The target is a GIY-YIG domain-containing protein.

Target sequence: MTQTPTPSLWLVYMVCCHDGSLYTGITNDLSKRLLAHNAGTASRYTRSRLPVVLAYKESQPTRGKALQREAALKKMSRPQKDRLASPAKT

Starting nanobody, numbered sequentially: QVQLVESGGGVVQPGRSLRLSCAASGFTSDRYLMGWYRQAPGKQRELVASIDSYVGAANYADSVKGRFTISRDNSKNTMYLQMNSLKPEDTAVYYCARYDAIYSGTPRLKEYWGQGTQVTVSS

Predicted starting complex, target first:
């Protein structure tokens, strides 16, 4: 059985950049987004800090919810982000 | 202890193919990027191709798109670079590299490099 059509399944994610900084974003296609980051075409922030490695992801039911969660993650302190992105899994 | 070991380099004529291998051992992180970099005499080291650990998204330098293919065999902890239609400008030392995401207070990706393997394309 293939996955149920959930075209609005959105992800909030963080990547760890080469300088150790964390970049937070949203996407409905993580594979394409990670490729764009490492190709230097996703963000001026990450383009100057390549390569990046996926550090964290979580699902959200809609784009609007993903945007709200992204904003919440961006307000977290670095230790809070580090705990969320623990090495348990990507 | 961690180790990256490249193999597969050599001397070939233009238009021929080579396959590079990078065997990784001792690594415990599942959040990483691996890639191939190359450095020709008198030039800066440049990215050739990379592949992430999570979705396997492959990134290529423009100069090698359509000719080179990066892949991984997770059962052997080995990354490959298939190099087809080789040109003299592909001549370089090729390095396997790995970047692990580390969160124990370290502000950077931890990077690891192999010793390199020479690829020479000449008639």
């Amino acid at each position: 059985m293939t996955q149920t059509p959930t075209p609005s399944l959105w992800l909030v994610y963080m990547v760890c950049c080469h300088d150790g900084s964390l970049y937070t974003g949203i996407t409905n296609d993580l594979s394409k987004r990670l490729l764009a980051h490492n190709a230097g075409t996703a963000s001026r922030y990450t383009r100057s800090r390549l390569p990046v490695v996926l550090a964290y992801k979580e699902s959200q039911p809609t784009r609007g919810k993903a945007l709200q969660r992204e904003a919440a993650l961006k307000k977290m302190s670095r230790p809070q982000k580090d705990r969320l992105a623990s090495p348990a899994k990507t | 202890q961690v180790q990256l070991v490249e193999s597969g380099g050599g001397v070939v004529q233009p238009g021929r193919s080579l396959r590079l291998s990078c065997a990784a051992s001792g690594f415990t992180s599942d959040r990483y990027l691996m890639g191939w970099y190359r450095q020709a005499p008198g030039k800066q080291r440049e990215l050739v191709a990379s592949i992430d650990s999570y979705v396997g998204a492959a990134n290529y330098a423009d100069s090698v798109k359509g000719r080179f293919t990066i892949s991984r065999d997770n059962s052997k902890n080995t990354m490959y670079l298939q190099m087809n239609s080789l040109k003299p400008e592909d001549t370089a030392v090729y390095y396997c590299a790995r970047y692990d995401a580390i969160y124990s207070g370290t502000p950077r990706l931890k990077e690891y490099w192999g010793q390199g393997t020479q690829v020479t394309v000449s008639s």

Every structure and binding outcome here is a computed prediction, not a measurement.

## Step 1: Y99K

Tyr99, in the binder's CDR3, rests against the target's His18 and Pro51. What happens when Y99K replaces its ring with a flexible, charged chain?

Result: The mutation is predicted to be deleterious, so the starting design remains the incumbent, the best so far. Lys99 keeps target Pro51 but loses His18, which a ring probably covers better. Contacts also shift in CDR2.

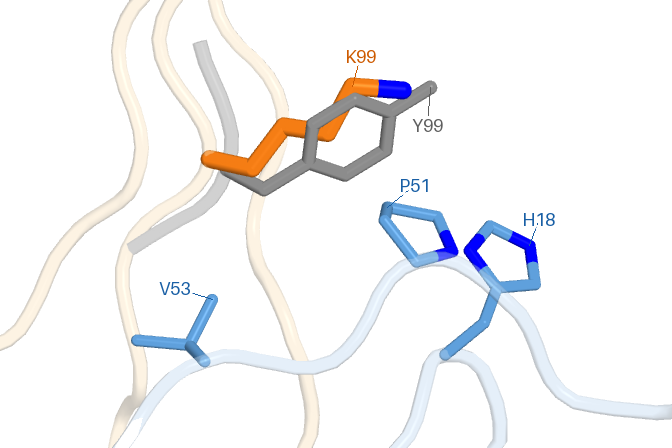
Y99K beside target His18, Pro51 and Val53, with the old side chain gray, the new one orange and target residues blue. Only one of the repeated predictions is pictured each time, with dashes for its possible hydrogen bonds; some don't hold up in repeat predictions, and the text doesn't count them.

## Step 2: Y32I

Tyr32 in CDR1 only grazes target Val53. Does Y32I make a difference?

Result: It is predicted to be deleterious. Ile32 grazes the same residue, while binder Tyr54 loses its hydrogen bond to target Lys57. The local contacts offer no explanation.

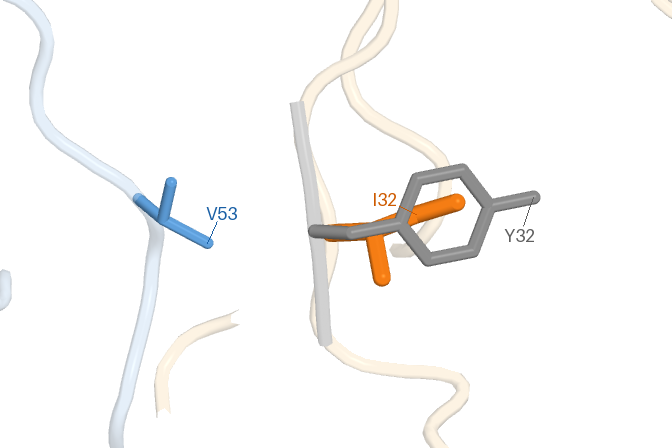
Y32I near target Val53.

## Step 3: Y99E+L109F

In CDR3, Tyr99 touches target His18 and Pro51, while Leu109 touches both of these plus Cys16, Cys17 and Val53. How does Y99E+L109F fare?

Result: The pair is predicted to be strongly deleterious, and no reliable binding pose emerges. A charge beside nonpolar surface or crowding by the larger ring could be responsible, but their effects cannot be separated.

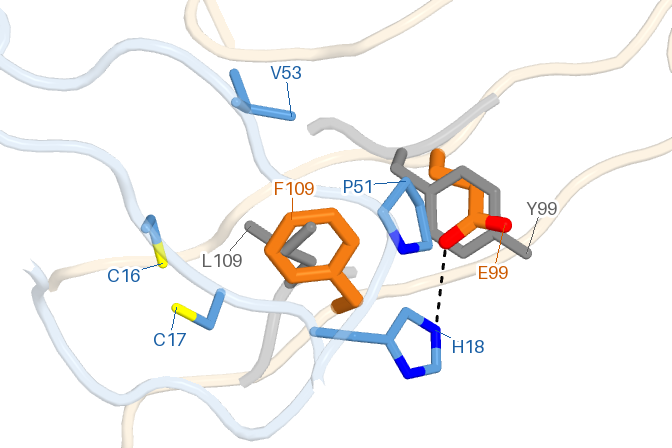
Y99E+L109F with target Cys16, Cys17, His18, Pro51 and Val53.

## Step 4: Y99T+L109M

Take the same two binder residues, which share the target's His18 and Pro51. What if Y99T+L109M supplies a small threonine and a flexible methionine?

Result: The predicted effect is deleterious. Thr99 loses target His18, Met109 loses target Pro51, and binder Pro107 gives up a backbone hydrogen bond to target Gly20. The original pair seems to cover this patch more fully.

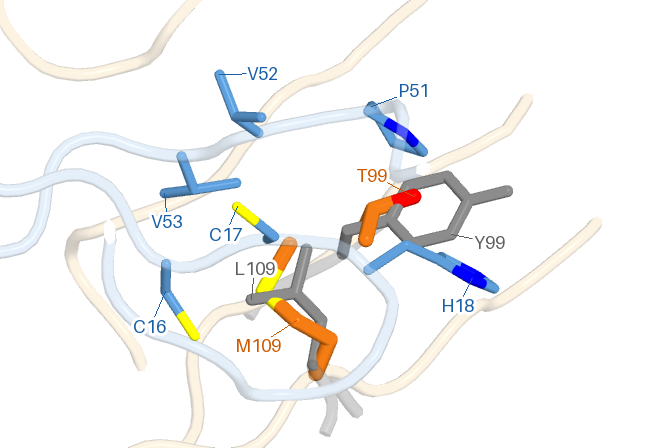
Y99T+L109M with target Cys16 to His18 and Pro51 to Val53.

## Step 5: Y54I+A57G

In CDR2, Tyr54 lies against target Leu30, Leu54 and Lys57 and hydrogen-bonds to that lysine. Ala57 brushes target Ser31 and Leu35. What comes of shrinking both with Y54I+A57G?

Result: The pair is predicted to be beneficial and gives a new incumbent. Ile54 has no lasting target contact, and Gly57 only brushes target Leu35. Elsewhere, binder Leu33 gains target Asn38, while binder Tyr103 and Thr106 hydrogen-bond to the target's Asp82 backbone and Arg78, respectively. Some CDR3 contacts around target His18 to Gly20 disappear. A slimmer CDR2 may let the binder settle differently, though neither mutation can take the credit alone.

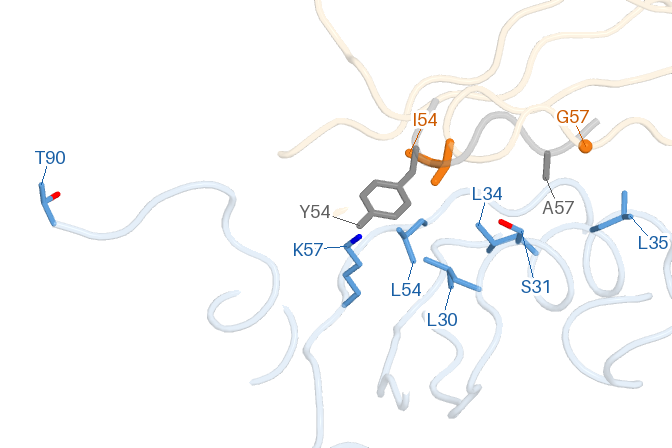
Y54I+A57G with target residues including Leu30, Ser31, Leu35, Leu54 and Lys57.

## Step 6: I54L+T106I

Binder Ile54 has no regular partner, whereas Thr106 in CDR3 hydrogen-bonds to target Arg78 and Asp82. What should we expect from I54L+T106I?

Result: A strongly deleterious effect is predicted. The binder's Leu54 reaches the target's Leu54, but Ile106 holds no stable contact, and binder Tyr103 loses its bond to target Asp82. Removing threonine's hydroxyl is a plausible cause, although it is not tested alone.

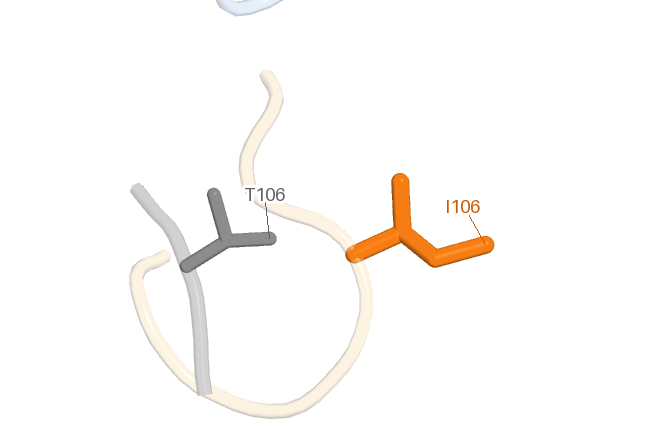
T106I, with the old binder overlaid on the new pose and no target residue near enough to draw.

## Step 7: P107N

Pro107 in CDR3 sits against target Leu22 and Asp82, and its backbone hydrogen-bonds to target Arg78. How does the loop respond to P107N?

Result: This mutation is predicted to be deleterious. Asn107 instead makes a backbone hydrogen bond with target Gly20, and binder Tyr103 loses its bond to target Asp82. Proline's rigid ring probably helps hold the loop against that helix.

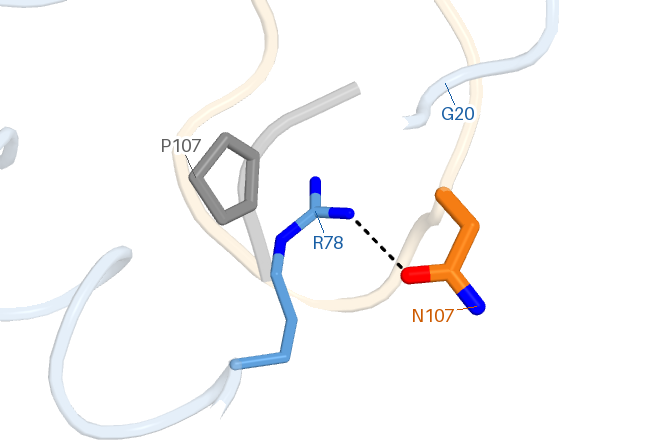
P107N with target Gly20 and Arg78, the old binder overlaid on the new pose.

## Step 8: R31N

Arg31 in CDR1 leans on target Leu54 and hydrogen-bonds to the backbone of target Ala55. What does the shorter, uncharged side chain of R31N do?

Result: It is predicted to be beneficial and joins the incumbent. Asn31 hydrogen-bonds to the backbone of target Leu54. Binder Val55 gains target Leu30 and Leu34, and binder Pro107 gains target Cys16. Reaching the strand with a shorter side chain may let the other loops sit closer.

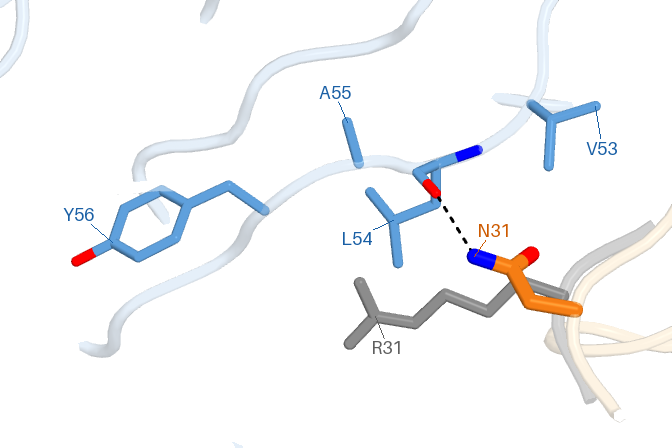
R31N beside target Val53, Leu54, Ala55 and Tyr56.

## Step 9: P107M

Binder Pro107 now nestles against target Cys16, Leu22 and Asp82. How does a long, nonpolar replacement, P107M, compare?

Result: The change is predicted to be deleterious. Met107 makes backbone hydrogen bonds to target Arg78 and Asp82 and touches Ala85, but leaves Cys16 and Leu22. As with asparagine, binder Tyr103 loses its hydrogen bond, again suggesting that proline shapes the loop.

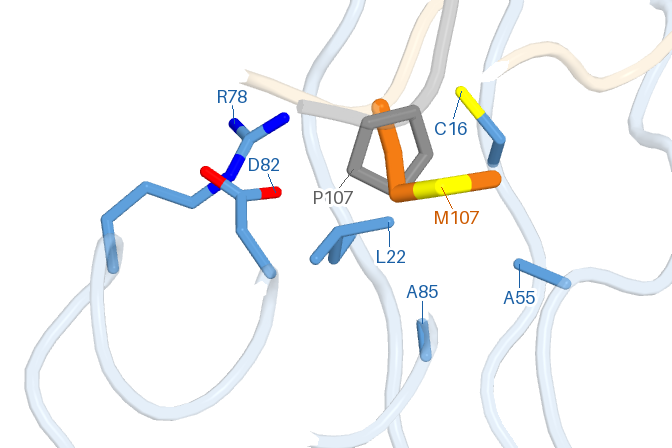
P107M with target Cys16, Leu22, Ala55, Arg78, Asp82 and Ala85.

## Step 10: Y103N

Tyr103 in CDR3 hydrogen-bonds to the target's Asp82 backbone and lies against Asp82, Ser86 and Pro87. What follows when Y103N removes the ring?

Result: The mutation is predicted to be neutral, and the incumbent keeps tyrosine. Asn103 bonds to the backbone of target Ala85 and still touches Pro87, so one backbone bond may stand in for another.

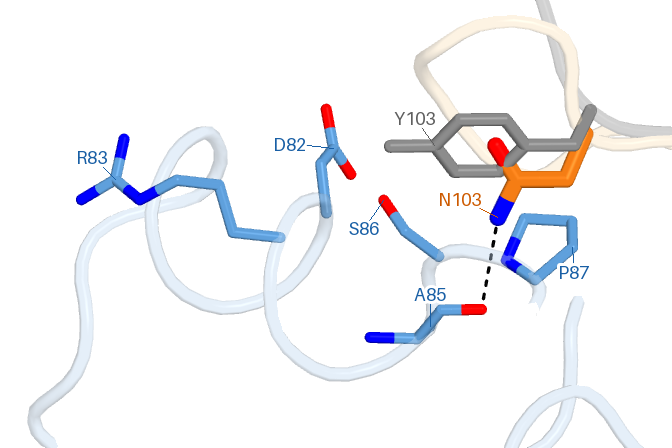
Y103N with target Asp82, Arg83, Ala85, Ser86 and Pro87.

## Step 11: G57Y+Y103H

Gly57 in CDR2 skims target Leu35, and binder Tyr103 meets target Asp82, Ser86 and Pro87. Where does G57Y+Y103H leave the design?

Result: Together they are predicted to be deleterious. His103 preserves the bond to target Asp82, and Tyr57 reaches target Ser31, Lys32 and Leu35. However, binder Val55 loses target Leu30 and Leu34, suggesting that the new bulk displaces a useful neighbor.

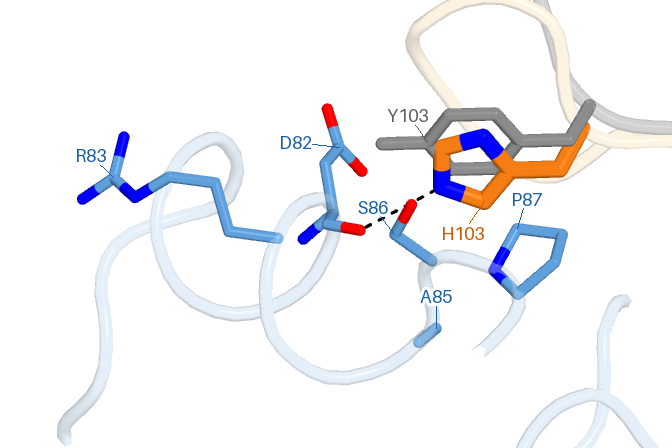
Y103H with target Asp82, Arg83, Ala85, Ser86 and Pro87.

## Step 12: V55F+Y99L

Val55 in CDR2 meets the target helix at Leu30, Ser31 and Leu34, while binder Tyr99 covers target His18 and Pro51. What if V55F+Y99L adds one ring and removes another?

Result: The exchange is predicted to be deleterious. Both new side chains keep the old partners, though binder Pro107 loses target Cys16 and other contacts form. These shifts do not clearly explain the decline.

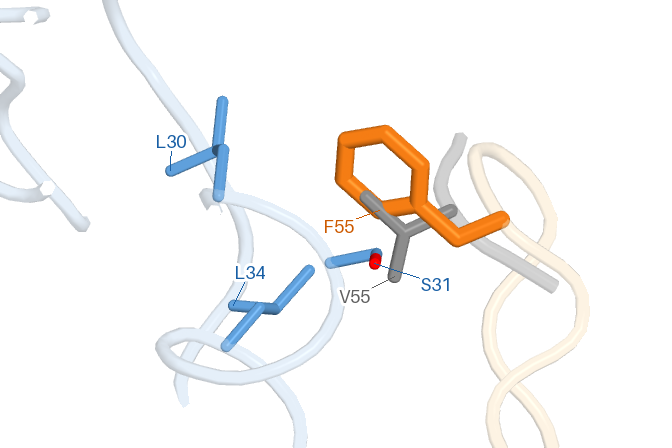
V55F beside target Leu30, Ser31 and Leu34.

## Step 13: G105R+E111H

In CDR3, Gly105 scarcely reaches target Asp82, and Glu111 hydrogen-bonds to target His18. How does the more positive loop of G105R+E111H perform?

Result: This pair is predicted to be strongly deleterious. Arg105 still only skims target Asp82, His111 loses the bond to target His18, and binder Tyr103 moves its hydrogen bond from target Asp82 to Leu54. Both the missing carboxylate and the loss of glycine's flexibility may contribute.

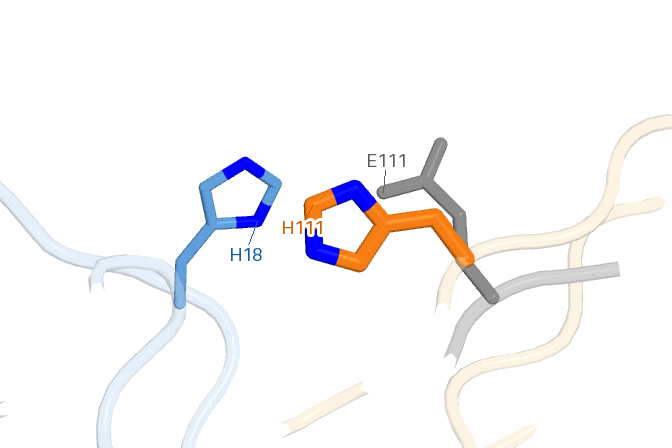
E111H beside target His18.

## Step 14: Y103Q+E111N

Binder Tyr103 and Glu111 hydrogen-bond to target Asp82 and His18, respectively. What happens when Y103Q+E111N puts amides at both positions?

Result: The predicted effect is strongly deleterious. Gln103 touches only target Ser86, and Asn111 has no consistent partner. Binder Thr106 loses target Arg78, and binder Pro107 loses target Cys16 and Leu22. This step and the previous one point to Glu111 as important, though neither isolates it.

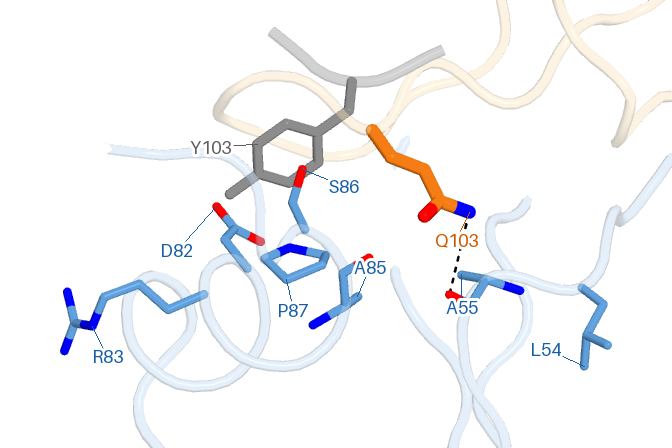
Y103Q with target residues including Asp82, Ala85, Ser86 and Pro87.

## Step 15: G57Y

Return to binder Gly57 and its glancing contact with target Leu35. What does G57Y do on its own?

Result: Alone, it is predicted to be strongly deleterious. Tyr57 touches target Ser31, and binder Val55 again loses target Leu30 and Leu34, which supports the idea of crowding at this helix. Y103H apparently softens the cost in step 11.

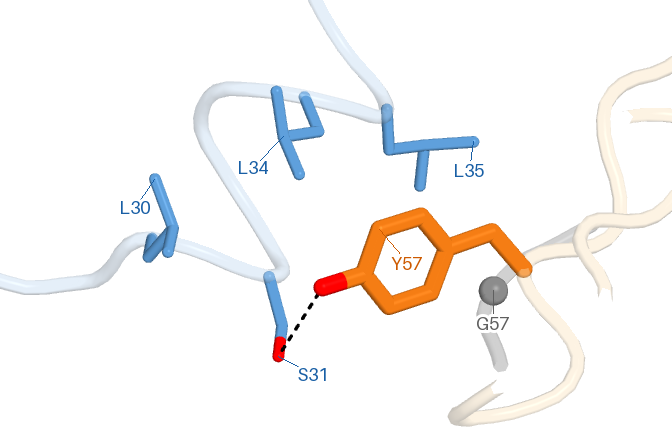
G57Y beside target Leu30, Ser31, Leu34 and Leu35.

## Step 16: G56D+A101L

Gly56 in CDR2 has no persistent target contact, and Ala101 in CDR3 just brushes target Val53. What comes of enlarging both through G56D+A101L?

Result: The pair is predicted to be beneficial, and both mutations enter the incumbent. Leu101 settles against target Cys16 and Ala55 as binder Pro107 lets go of that cysteine. Asp56 only grazes target Ser31 and Leu35. Leucine may fill nonpolar space over the strands, but its contribution cannot be separated from the aspartate's.

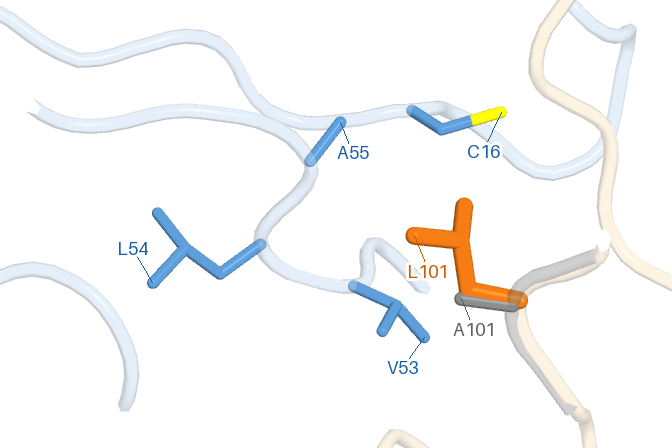
A101L with target Cys16, Val53, Leu54 and Ala55.

## Step 17: L101Y+L109V

Binder Leu101 touches target Cys16 and Ala55, and binder Leu109 touches target Cys16, Cys17 and Val53. Does redistributing their bulk with L101Y+L109V matter?

Result: It is predicted to be neutral, so both leucines stay. Tyr101 adds target Val53, Pro87 and a hydrogen bond to the Ala85 backbone. Val109 gains target His18 but loses Cys17 and Val53. The gains and losses may cancel.

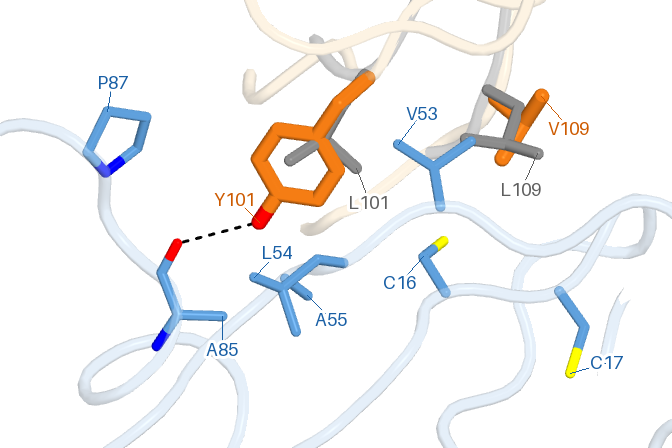
L101Y+L109V with target residues including Cys16, Cys17, Val53, Ala55, Ala85 and Pro87.

## Step 18: N31H+E111D

Binder Asn31 hydrogen-bonds to the target's Leu54 backbone, and binder Glu111 to target His18. How does N31H+E111D compare?

Result: The pair is predicted to be neutral, leaving the incumbent in place. His31 keeps the backbone bond, Asp111 only brushes target His18, and binder Leu33 loses target Asn38. Negative charge at binder position 111 may therefore matter more than the hydrogen bond itself.

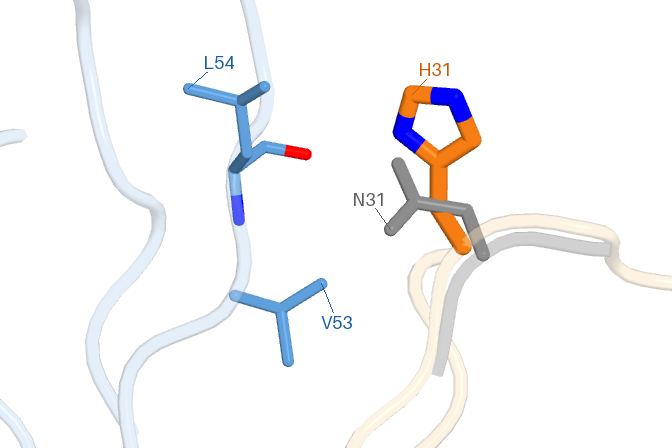
N31H beside target Val53 and Leu54.

## What does this target want from a binder?

The best design carries R31N+Y54I+G56D+A57G+A101L. It is predicted to be far better than the start, with a confidently modelled interface.

Final sequence: QVQLVESGGGVVQPGRSLRLSCAASGFTSDNYLMGWYRQAPGKQRELVASIDSIVDGANYADSVKGRFTISRDNSKNTMYLQMNSLKPEDTAVYYCARYDLIYSGTPRLKEYWGQGTQVTVSS

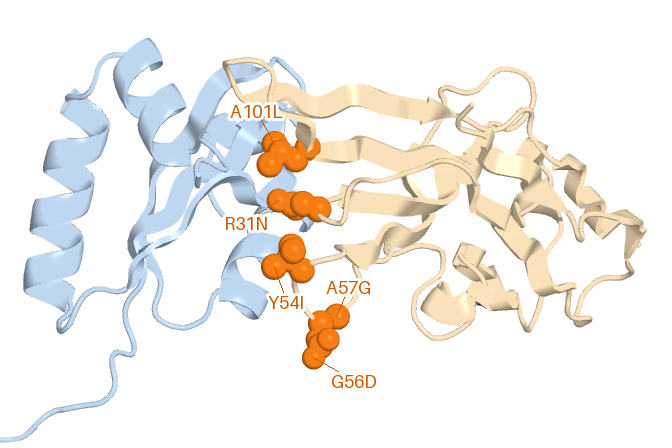
The final complex, with the target pale blue, the binder pale orange and side chains that differ from the start as orange spheres.

The predictions favor a CDR3 that covers the target's Cys16 to His18, Pro51, Val53 and Ala55 with largely nonpolar side chains: Tyr99, Leu101 and Leu109. Tyrosine at 101 paired with valine at 109 does about as well. Every variant replacing Tyr99 fares worse, though only lysine is tested alone.

The same loop holds the target helix at Arg78 and Asp82. Here the predictions favor a hydroxyl at binder position 106, proline at 107, and a side chain at 103 that can hydrogen-bond to the target backbone. Near target His18, they favor an acidic residue at binder position 111.

In CDR1, they favor a compact polar residue at 31 that bonds to the target's Leu54 backbone, while binder Leu33 rests on target Asn38 and Pro51. In CDR2, Val55 and Asn59 line the target helix from Leu30 to Ala39, and the preferred combination has isoleucine at binder position 54, aspartate at 56 and glycine at 57.

The predictions disfavor a bulky ring at binder position 57, replacement of Pro107, and variants lacking the hydroxyl at 106 or the charge at 111. They also suggest judging a mutation by its neighbors, since a side chain can gain contacts of its own while costing more useful ones nearby.